# Designing a nanobody against nucleotide reductase subunit C

Target: MNYEQLEEFLKKTYEEYDCVEVEKDDPVVLVEEGDWINEGKYEYQESIFSDKEKTVFCSVVIGRSGSYFTDWEYADPQYYEVVPKEIKKTIYVAKK

Starting nanobody (both chains are numbered sequentially): QVQLQESGGGLVQPGGSLRLSCAASGTRFRLKPLGWYRQAPGKERELVASIESNGKARYAESVEGRFTISRDNVKNTLYLQMNSLKPEDTAMYYCRDQRSKSWGQGTQVTVSS

A model of the two together, with the target as the first chain:
Amino acid sequence: MNYEQLEEFLKKTYEEYDCVEVEKDDPVVLVEEGDWINEGKYEYQESIFSDKEKTVFCSVVIGRSGSYFTDWEYADPQYYEVVPKEIKKTIYVAKK
Amino acid sequence: QVQLQESGGGLVQPGGSLRLSCAASGTRFRLKPLGWYRQAPGKERELVASIESNGKARYAESVEGRFTISRDNVKNTLYLQMNSLKPEDTAMYYCRDQRSKSWGQGTQVTVSS
């Protein structure tokens, strides 16, 4: 699957279901679901989707405003092609 | 075309327990934020609990510690476990898809001795 096909699948899913979600039989997989991050009046969540072979990746960003106690208003998703980047990080653990 | 159907309400004594269920159809369920609301006679409808797709739950202060919201993304069902019920919990309970703003039809919970 190329990136354009991945993005088109995700857009069609949103058009049909009012959310970007995948099921196990779909040609697309959810790689990572991010937390909701508050940025002033709005919160944003980024989720990463890929083809089953994990050769292309799409970031889907959803914005919302409001609250749990009043109501949420959602904006249409934004779609970005992304690539994985590995980094190394030193952590300190107790000696066995 | 989201369809939501609540069940599990009824009459229960104070201190009792009930488990409400909400079956969802006509939608992909997993990524939608879901909530339980209630409306007592003469009061406005209020949020009781909400749950995000990742399982993070939030509760109204009046029910925290007594109620538990959960979701089963395989069965497309939202649950509300209600323990230590009080007369003030008496209300019509509704599930809601907070994304599409669709409501269920409601299930009555009555807590009375």

All structures and binding outcomes here are predicted by modeling, and none is measured.

## Asn54 to Lys

What does lysine do in place of Asn54 in the binder's CDR2? The starting design, our first incumbent, has no reliably placed contacts. The substitution is computed to be about neutral and is set aside. The model still cannot position the nanobody.

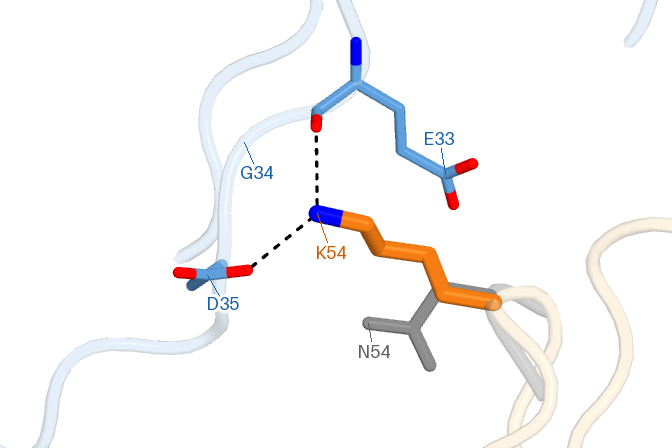
Asn54 to Lys near target Glu33, Gly34 and Asp35, with the old side chain gray, the new one orange and target residues blue. Here and below, any dashes link polar atoms that lie close in one sampled model; the text follows the consensus of the predictions, so the two can differ.

## Thr27 to Ile, Arg28 to Trp, Arg99 to Trp

How do hydrophobic residues fare at these CDR1 and CDR3 positions, none of which has established contacts? The set is computed to be unfavorable and is dropped. Docking remains uncertain, so contacts offer no explanation.

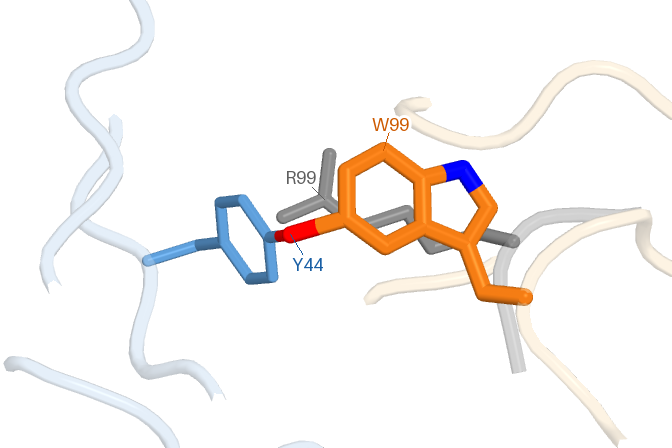
Arg99 to Trp near target Tyr44, with the old binder laid onto the new pose.

## Pro33 to Leu

What follows from replacing the binder's Pro33, a CDR1 residue with no known partner? Leucine is computed to be favorable and joins the incumbent. A credible complex emerges, with Leu33 against target Tyr68. That packing may help, as may freeing the backbone from proline's ring.

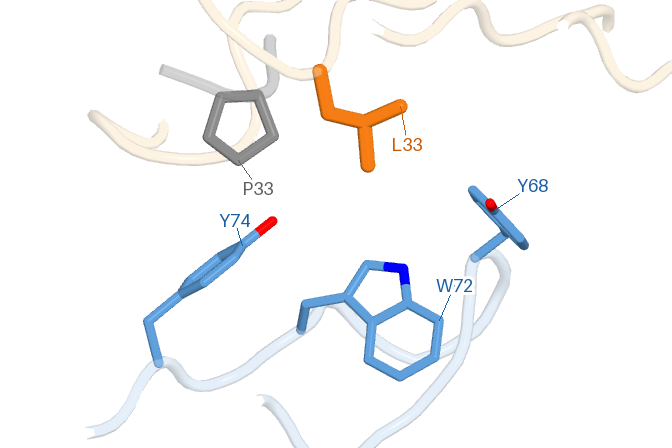
Pro33 to Leu near target Tyr68, Trp72 and Tyr74.

## Gln98 to Leu

Can leucine replace CDR3's Gln98, which touches target Asp71 and Trp72 and hydrogen-bonds to the latter's backbone? This substitution is computed to be unfavorable, so glutamine stays. The pose becomes uncertain, perhaps because this partly polar site suits a polar side chain.

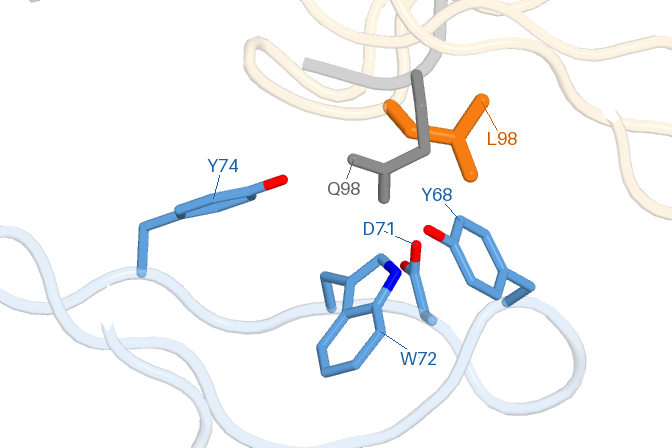
Gln98 to Leu near target Asp71 and Trp72.

## Phe29 to Val, Arg58 to Glu

In CDR1, Phe29 lies against target Tyr17, Cys19 and Glu21 through Glu23, while CDR2's Arg58 touches target Tyr68. What happens when both change? The pair is computed to be favorable and is carried forward. Val29 touches only Tyr17 and Glu21, and Glu58 still meets Tyr68. These contacts do not explain the gain, and neither substitution can be credited alone.

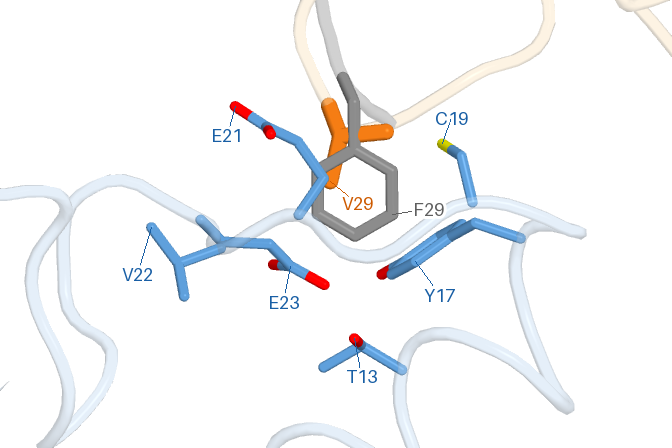
Phe29 to Val near target Tyr17, Cys19 and Glu21.

## Leu31 to Trp

CDR1's Leu31 makes no lasting contact with the target, so what does a larger side chain do? Tryptophan is computed to be unfavorable here and is not kept. It finds no stable partner either. Binder Lys101 gains a salt bridge to target Asp71, but binder Val29 leaves target Tyr17 and binder Arg30 loses its bridge to target Glu33, suggesting that the bulk disturbs the loop.

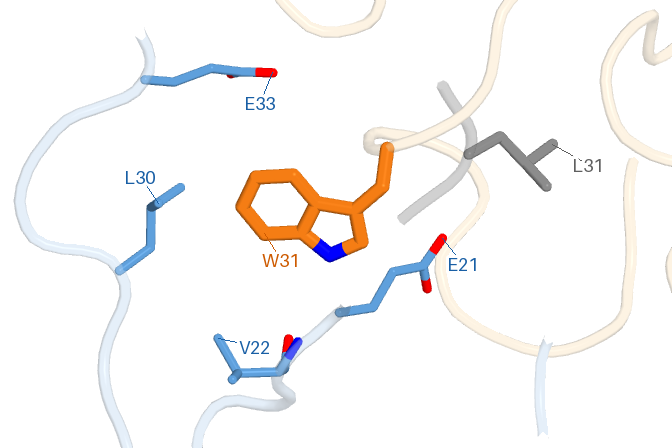
Leu31 to Trp near target Glu21, Val22 and Leu30.

## Leu31 to Trp, Gln98 to Glu, Arg99 to Lys

What if that tryptophan comes with two CDR3 substitutions? Binder Gln98 meets target Asp71 and Trp72, while binder Arg99 touches target Tyr74 and hydrogen-bonds to the backbone of target Asp18. The trio is computed to be strongly unfavorable and is discarded. No dependable pose remains to reveal why.

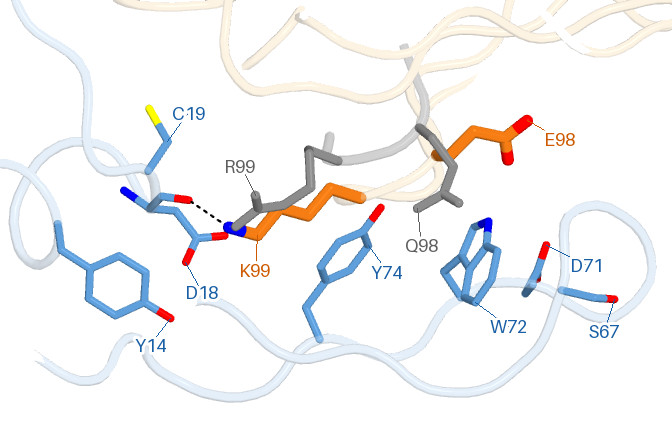
Arg99 to Lys and Gln98 to Glu near target Asp18, Asp71, Trp72 and Tyr74.

## Leu33 to Asp, Gln98 to Glu, Arg99 to Lys

How do the same CDR3 substitutions combine with aspartate in place of binder Leu33, which rests on target Tyr68? They are computed to be unfavorable together, and the incumbent stands.

Asp33 keeps the Tyr68 contact and adds a salt bridge to target Arg64 and a hydrogen bond to target Tyr74. Lys99 retains arginine's contacts. Glu98, however, sits near the like-charged target Asp71, and binder Val29 and Glu58 lose packing. These costs may outweigh the new bonds.

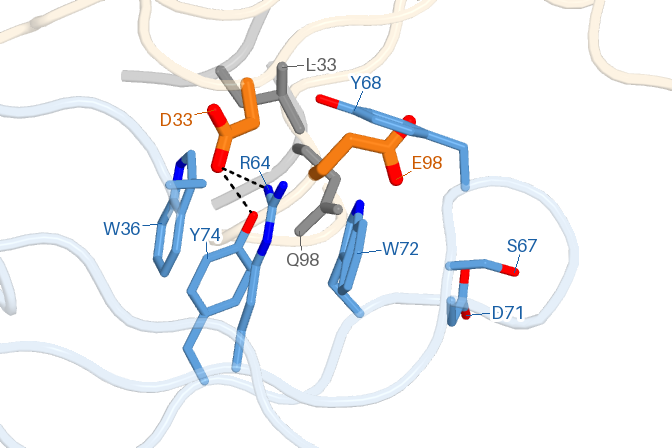
Gln98 to Glu and Leu33 to Asp near target Arg64, Tyr68, Asp71 and Tyr74.

## Leu33 to Phe, Glu58 to Lys, Gln98 to Arg

Binder Leu33 and Glu58 both touch target Tyr68, and binder Gln98 meets target Asp71 and Trp72. What do an aromatic ring and two positive charges do here? The result is computed to be highly unfavorable and is rejected. Crowding is possible, but without a reliable pose the cause is unresolved.

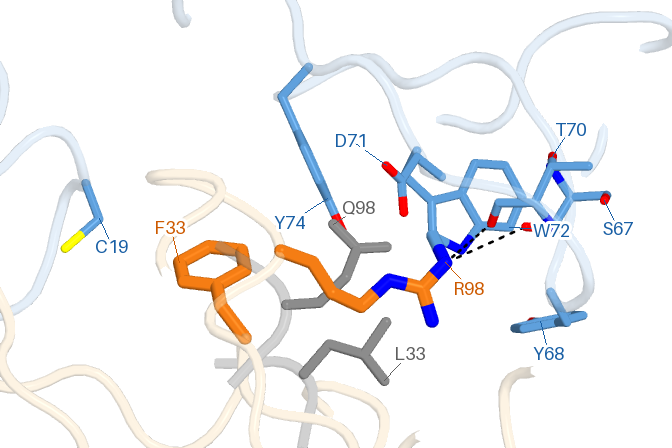
Gln98 to Arg and Leu33 to Phe near target Tyr68, Asp71 and Trp72.

## Leu31 to Trp, Arg99 to Lys

How does this pair behave with Gln98 retained? Binder Leu31 has no regular partner, and binder Arg99 meets target Asp18 and Tyr74. Computed to be strongly unfavorable, the pair is dropped. The pose is lost, so Glu98 is not needed for the setback seen in the related trio.

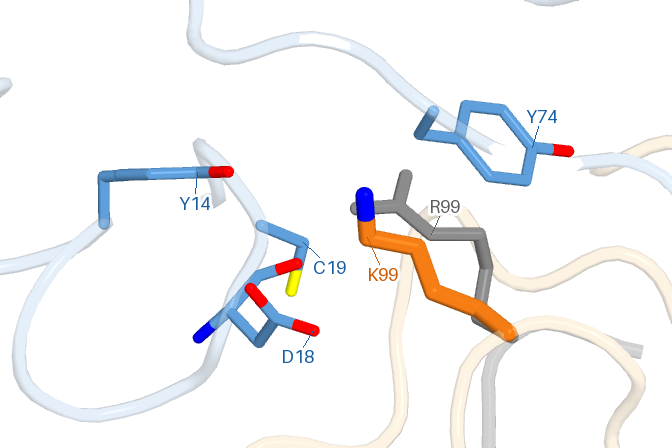
Arg99 to Lys near target Tyr14, Asp18 and Tyr74.

## Leu31 to Trp, Leu33 to Asp, Gln98 to Glu

What about changing the binder's unengaged Leu31 together with Leu33, on target Tyr68, and Gln98, on target Asp71 and Trp72? This combination is computed to be favorable and becomes the incumbent.

The pose shifts. Trp31 now packs against target Val20, Glu21, Val22 and Leu30 and hydrogen-bonds to the Val22 backbone. Asp33 pairs with target Arg64 and Tyr74, while Glu98 lies against target Tyr68 and Trp72, despite nearby Asp71. The shift plausibly gives tryptophan a hydrophobic seat that it lacks as a lone substitution.

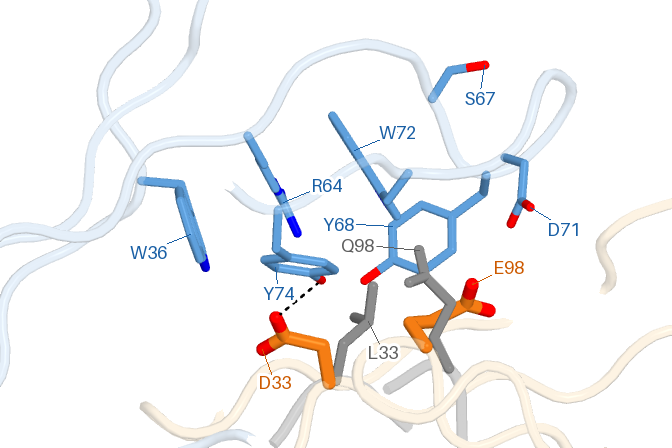
Gln98 to Glu and Leu33 to Asp near target Arg64, Tyr68, Trp72 and Tyr74.

## Arg99 to Lys

Binder Arg99 now touches only target Tyr74. How does lysine compare in this setting? It is computed to be favorable and is adopted. Lys99 keeps Tyr74, hydrogen-bonds to target Tyr14, and engages target Asp18 through a salt bridge and a backbone hydrogen bond. Its compact charged tip may fit better in the shifted pose, although CDR1 gives up some contacts.

This design differs from the two earlier rejected trios containing Lys99 by just Asp33 in one case and Trp31 in the other, so each helps in this background.

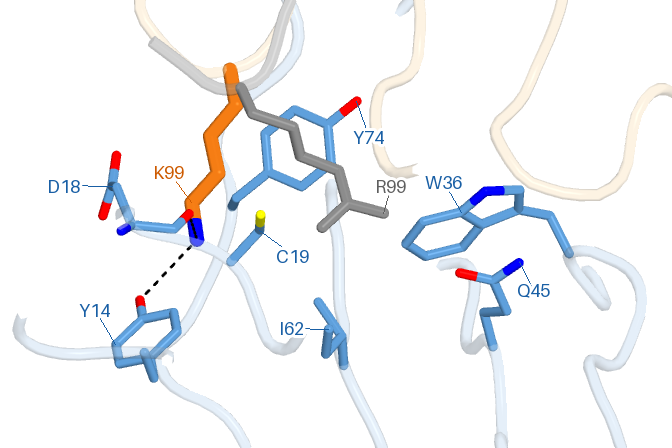
Arg99 to Lys near target Tyr14, Asp18 and Tyr74.

## Asn54 to Asp, Lys101 to Tyr

Binder Asn54 touches target Glu33 and hydrogen-bonds to target Asp35 and the Gly34 backbone, while CDR3's Lys101 forms a salt bridge with target Glu73. What does replacing both do? It is computed to be sharply unfavorable, and neither is kept. The pose dissolves, possibly because both make the binder more negative beside acidic residues.

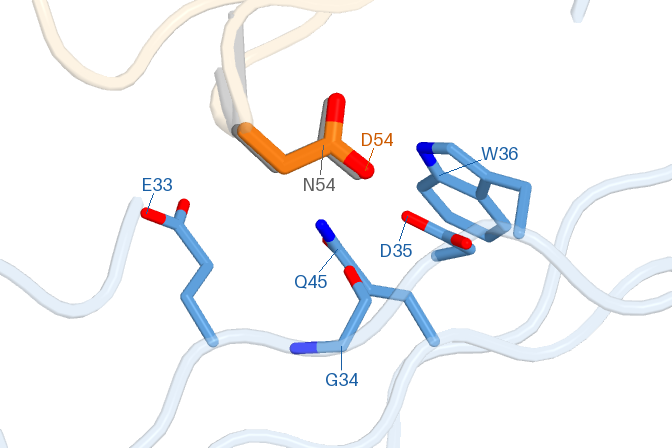
Asn54 to Asp near target Glu33, Gly34 and Asp35, with the variant laid onto the earlier pose.

## Arg28 to Ala, Lys32 to Arg, Asp33 to Arg

How does CDR1 respond to these three substitutions? Its Arg28 pairs with target Glu21 and Glu23, its Lys32 touches target Cys19, and its Asp33 bonds to target Arg64 and Tyr74. The set is computed to be very unfavorable and is discarded. No clear pose survives. Lost salt bridges and repulsion from Arg64 could both contribute.

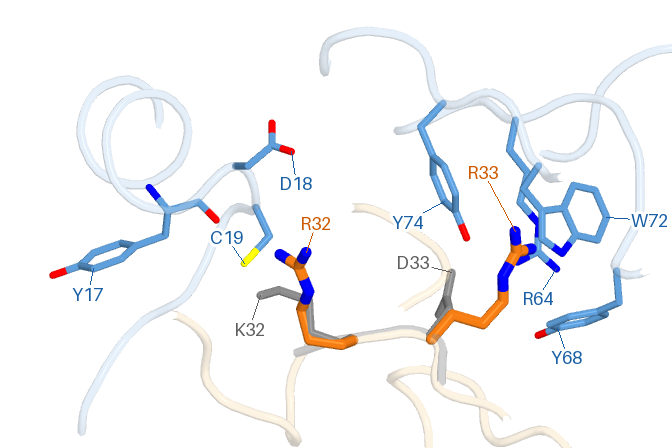
Lys32 to Arg and Asp33 to Arg near target Cys19, Arg64 and Tyr74, with the variant laid onto the earlier pose.

## Trp31 to Ser, Asn54 to Ser, Lys99 to Arg

Binder Trp31 currently rests on target Glu21, Val22, Leu30 and Phe49, binder Asn54 on target Glu33 through Asp35, and binder Lys99 on target Tyr14, Asp18 and Tyr74. What if all three change? The trial is computed to be strongly unfavorable, leaving the incumbent in place. Docking becomes unreliable, perhaps partly because serine cannot cover tryptophan's patch.

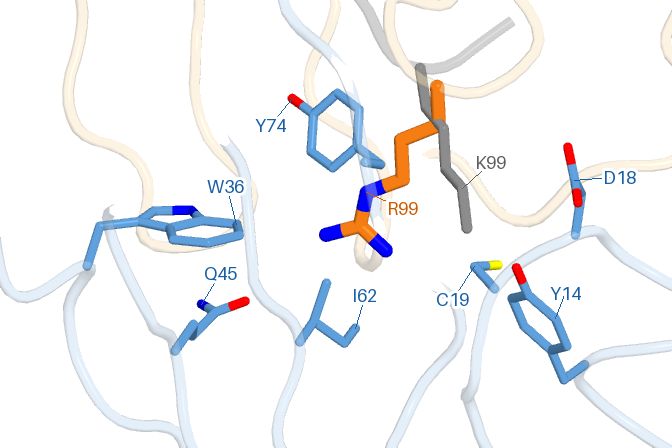
Lys99 to Arg near target Tyr14, Asp18 and Tyr74.

## Asn54 to Thr

Can threonine stand in for binder Asn54 against target Glu33, Gly34 and Asp35? It is computed to be unfavorable, so asparagine stays. Thr54 keeps Glu33 and Asp35 but misses the Gly34 backbone, and binder Lys99 loses its salt bridge to target Asp18. Despite new contacts elsewhere, asparagine's longer amide seems the better fit.

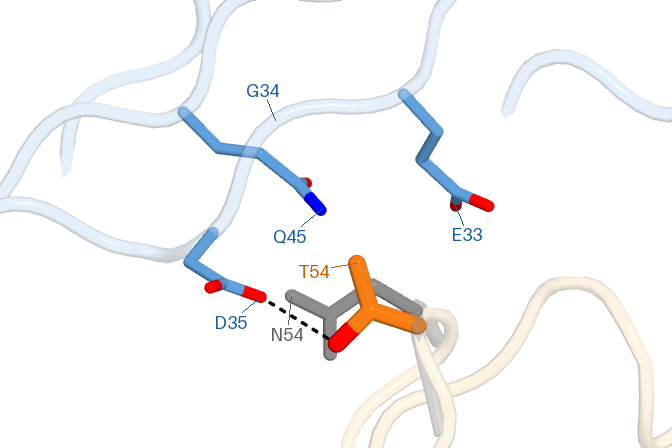
Asn54 to Thr near target Glu33, Gly34 and Asp35.

## Asp33 to Pro, Lys99 to Arg

What comes of restoring two starting residues, where binder Asp33 holds target Arg64 and Tyr74 and binder Lys99 holds target Tyr14, Asp18 and Tyr74? The reversal is computed to be highly unfavorable and is rejected. The complex is no longer well defined. Proline cannot form aspartate's salt bridge, though arginine may share the blame.

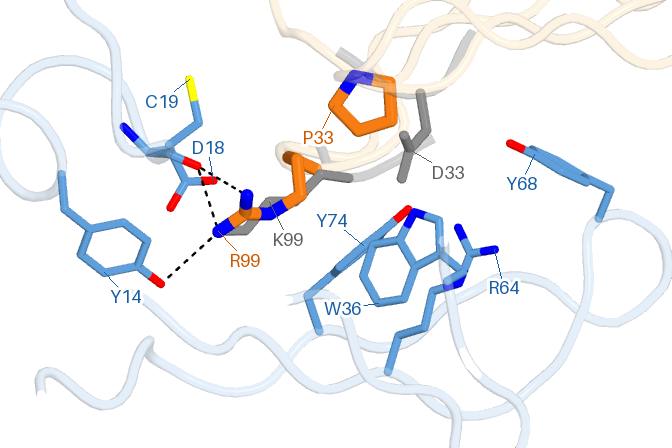
Lys99 to Arg and Asp33 to Pro near target Asp18, Arg64 and Tyr74.

## Asn54 to Asp

What does aspartate alone do at binder Asn54, beside target Glu33, Gly34 and Asp35? Computed to be strongly unfavorable, it is dropped. The pose is lost although the shape hardly changes, which points to charge repulsion and the loss of a hydrogen-bond donor.

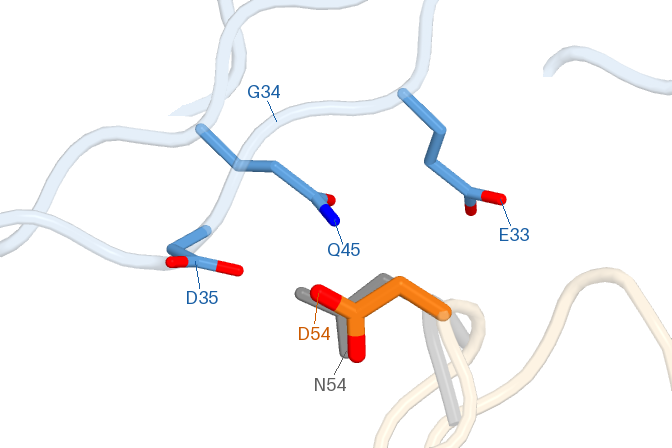
Asn54 to Asp near target Glu33, Gly34 and Asp35, with the variant laid onto the earlier pose.

## Lys101 to Tyr

And what does tyrosine alone do at binder Lys101, the partner of target Glu73? This too is computed to be strongly unfavorable and is not kept. The model cannot place the binder, suggesting that positive charge matters on this acidic stretch.

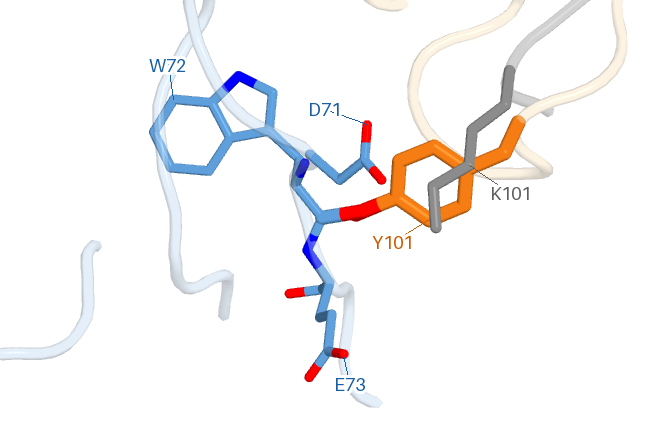
Lys101 to Tyr near target Asp71, Trp72 and Glu73.

## The resulting design

The best design carries Val29, Trp31, Asp33, Glu58, Glu98 and Lys99. It has a confidently modeled interface and is predicted to bind far better than the start.

Final nanobody: QVQLQESGGGLVQPGGSLRLSCAASGTRVRWKDLGWYRQAPGKERELVASIESNGKAEYAESVEGRFTISRDNVKNTLYLQMNSLKPEDTAMYYCRDEKSKSWGQGTQVTVSS

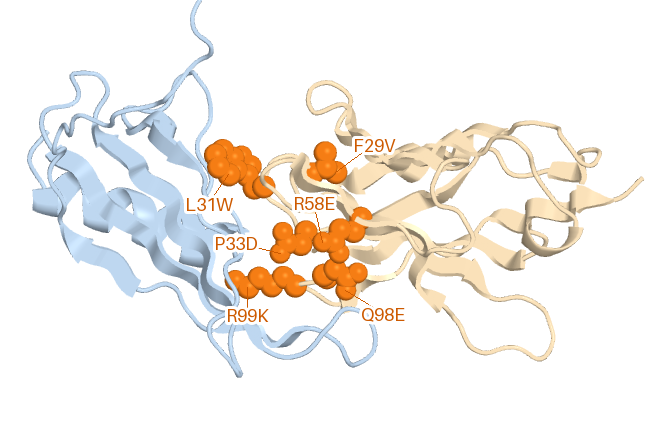
The whole final complex, with the target pale blue, the binder pale orange and side chains that differ from the start as orange spheres.

## What this target wants

The predictions favor positive side chains facing the target's acidic residues: binder Lys99 at Asp18 and Lys101 at Glu73, supported by Arg28 at Glu21 and Glu23, Arg30 at Glu33, and Arg96 at Asp71. Target Arg64 takes the opposite charge, from binder Asp33 and Glu52.

They also favor a large aromatic at binder position 31, over target Val22, Leu30 and Phe49, and a neutral amide at binder position 54. Target Tyr68 is cradled by binder Leu47, Ser50 and Glu98.

The models argue against aspartate or threonine at binder position 54, tyrosine at 101 and leucine at 98. They also warn against judging residues in isolation, since Trp31 and Lys99 help only in designs that carry Asp33 and Glu98.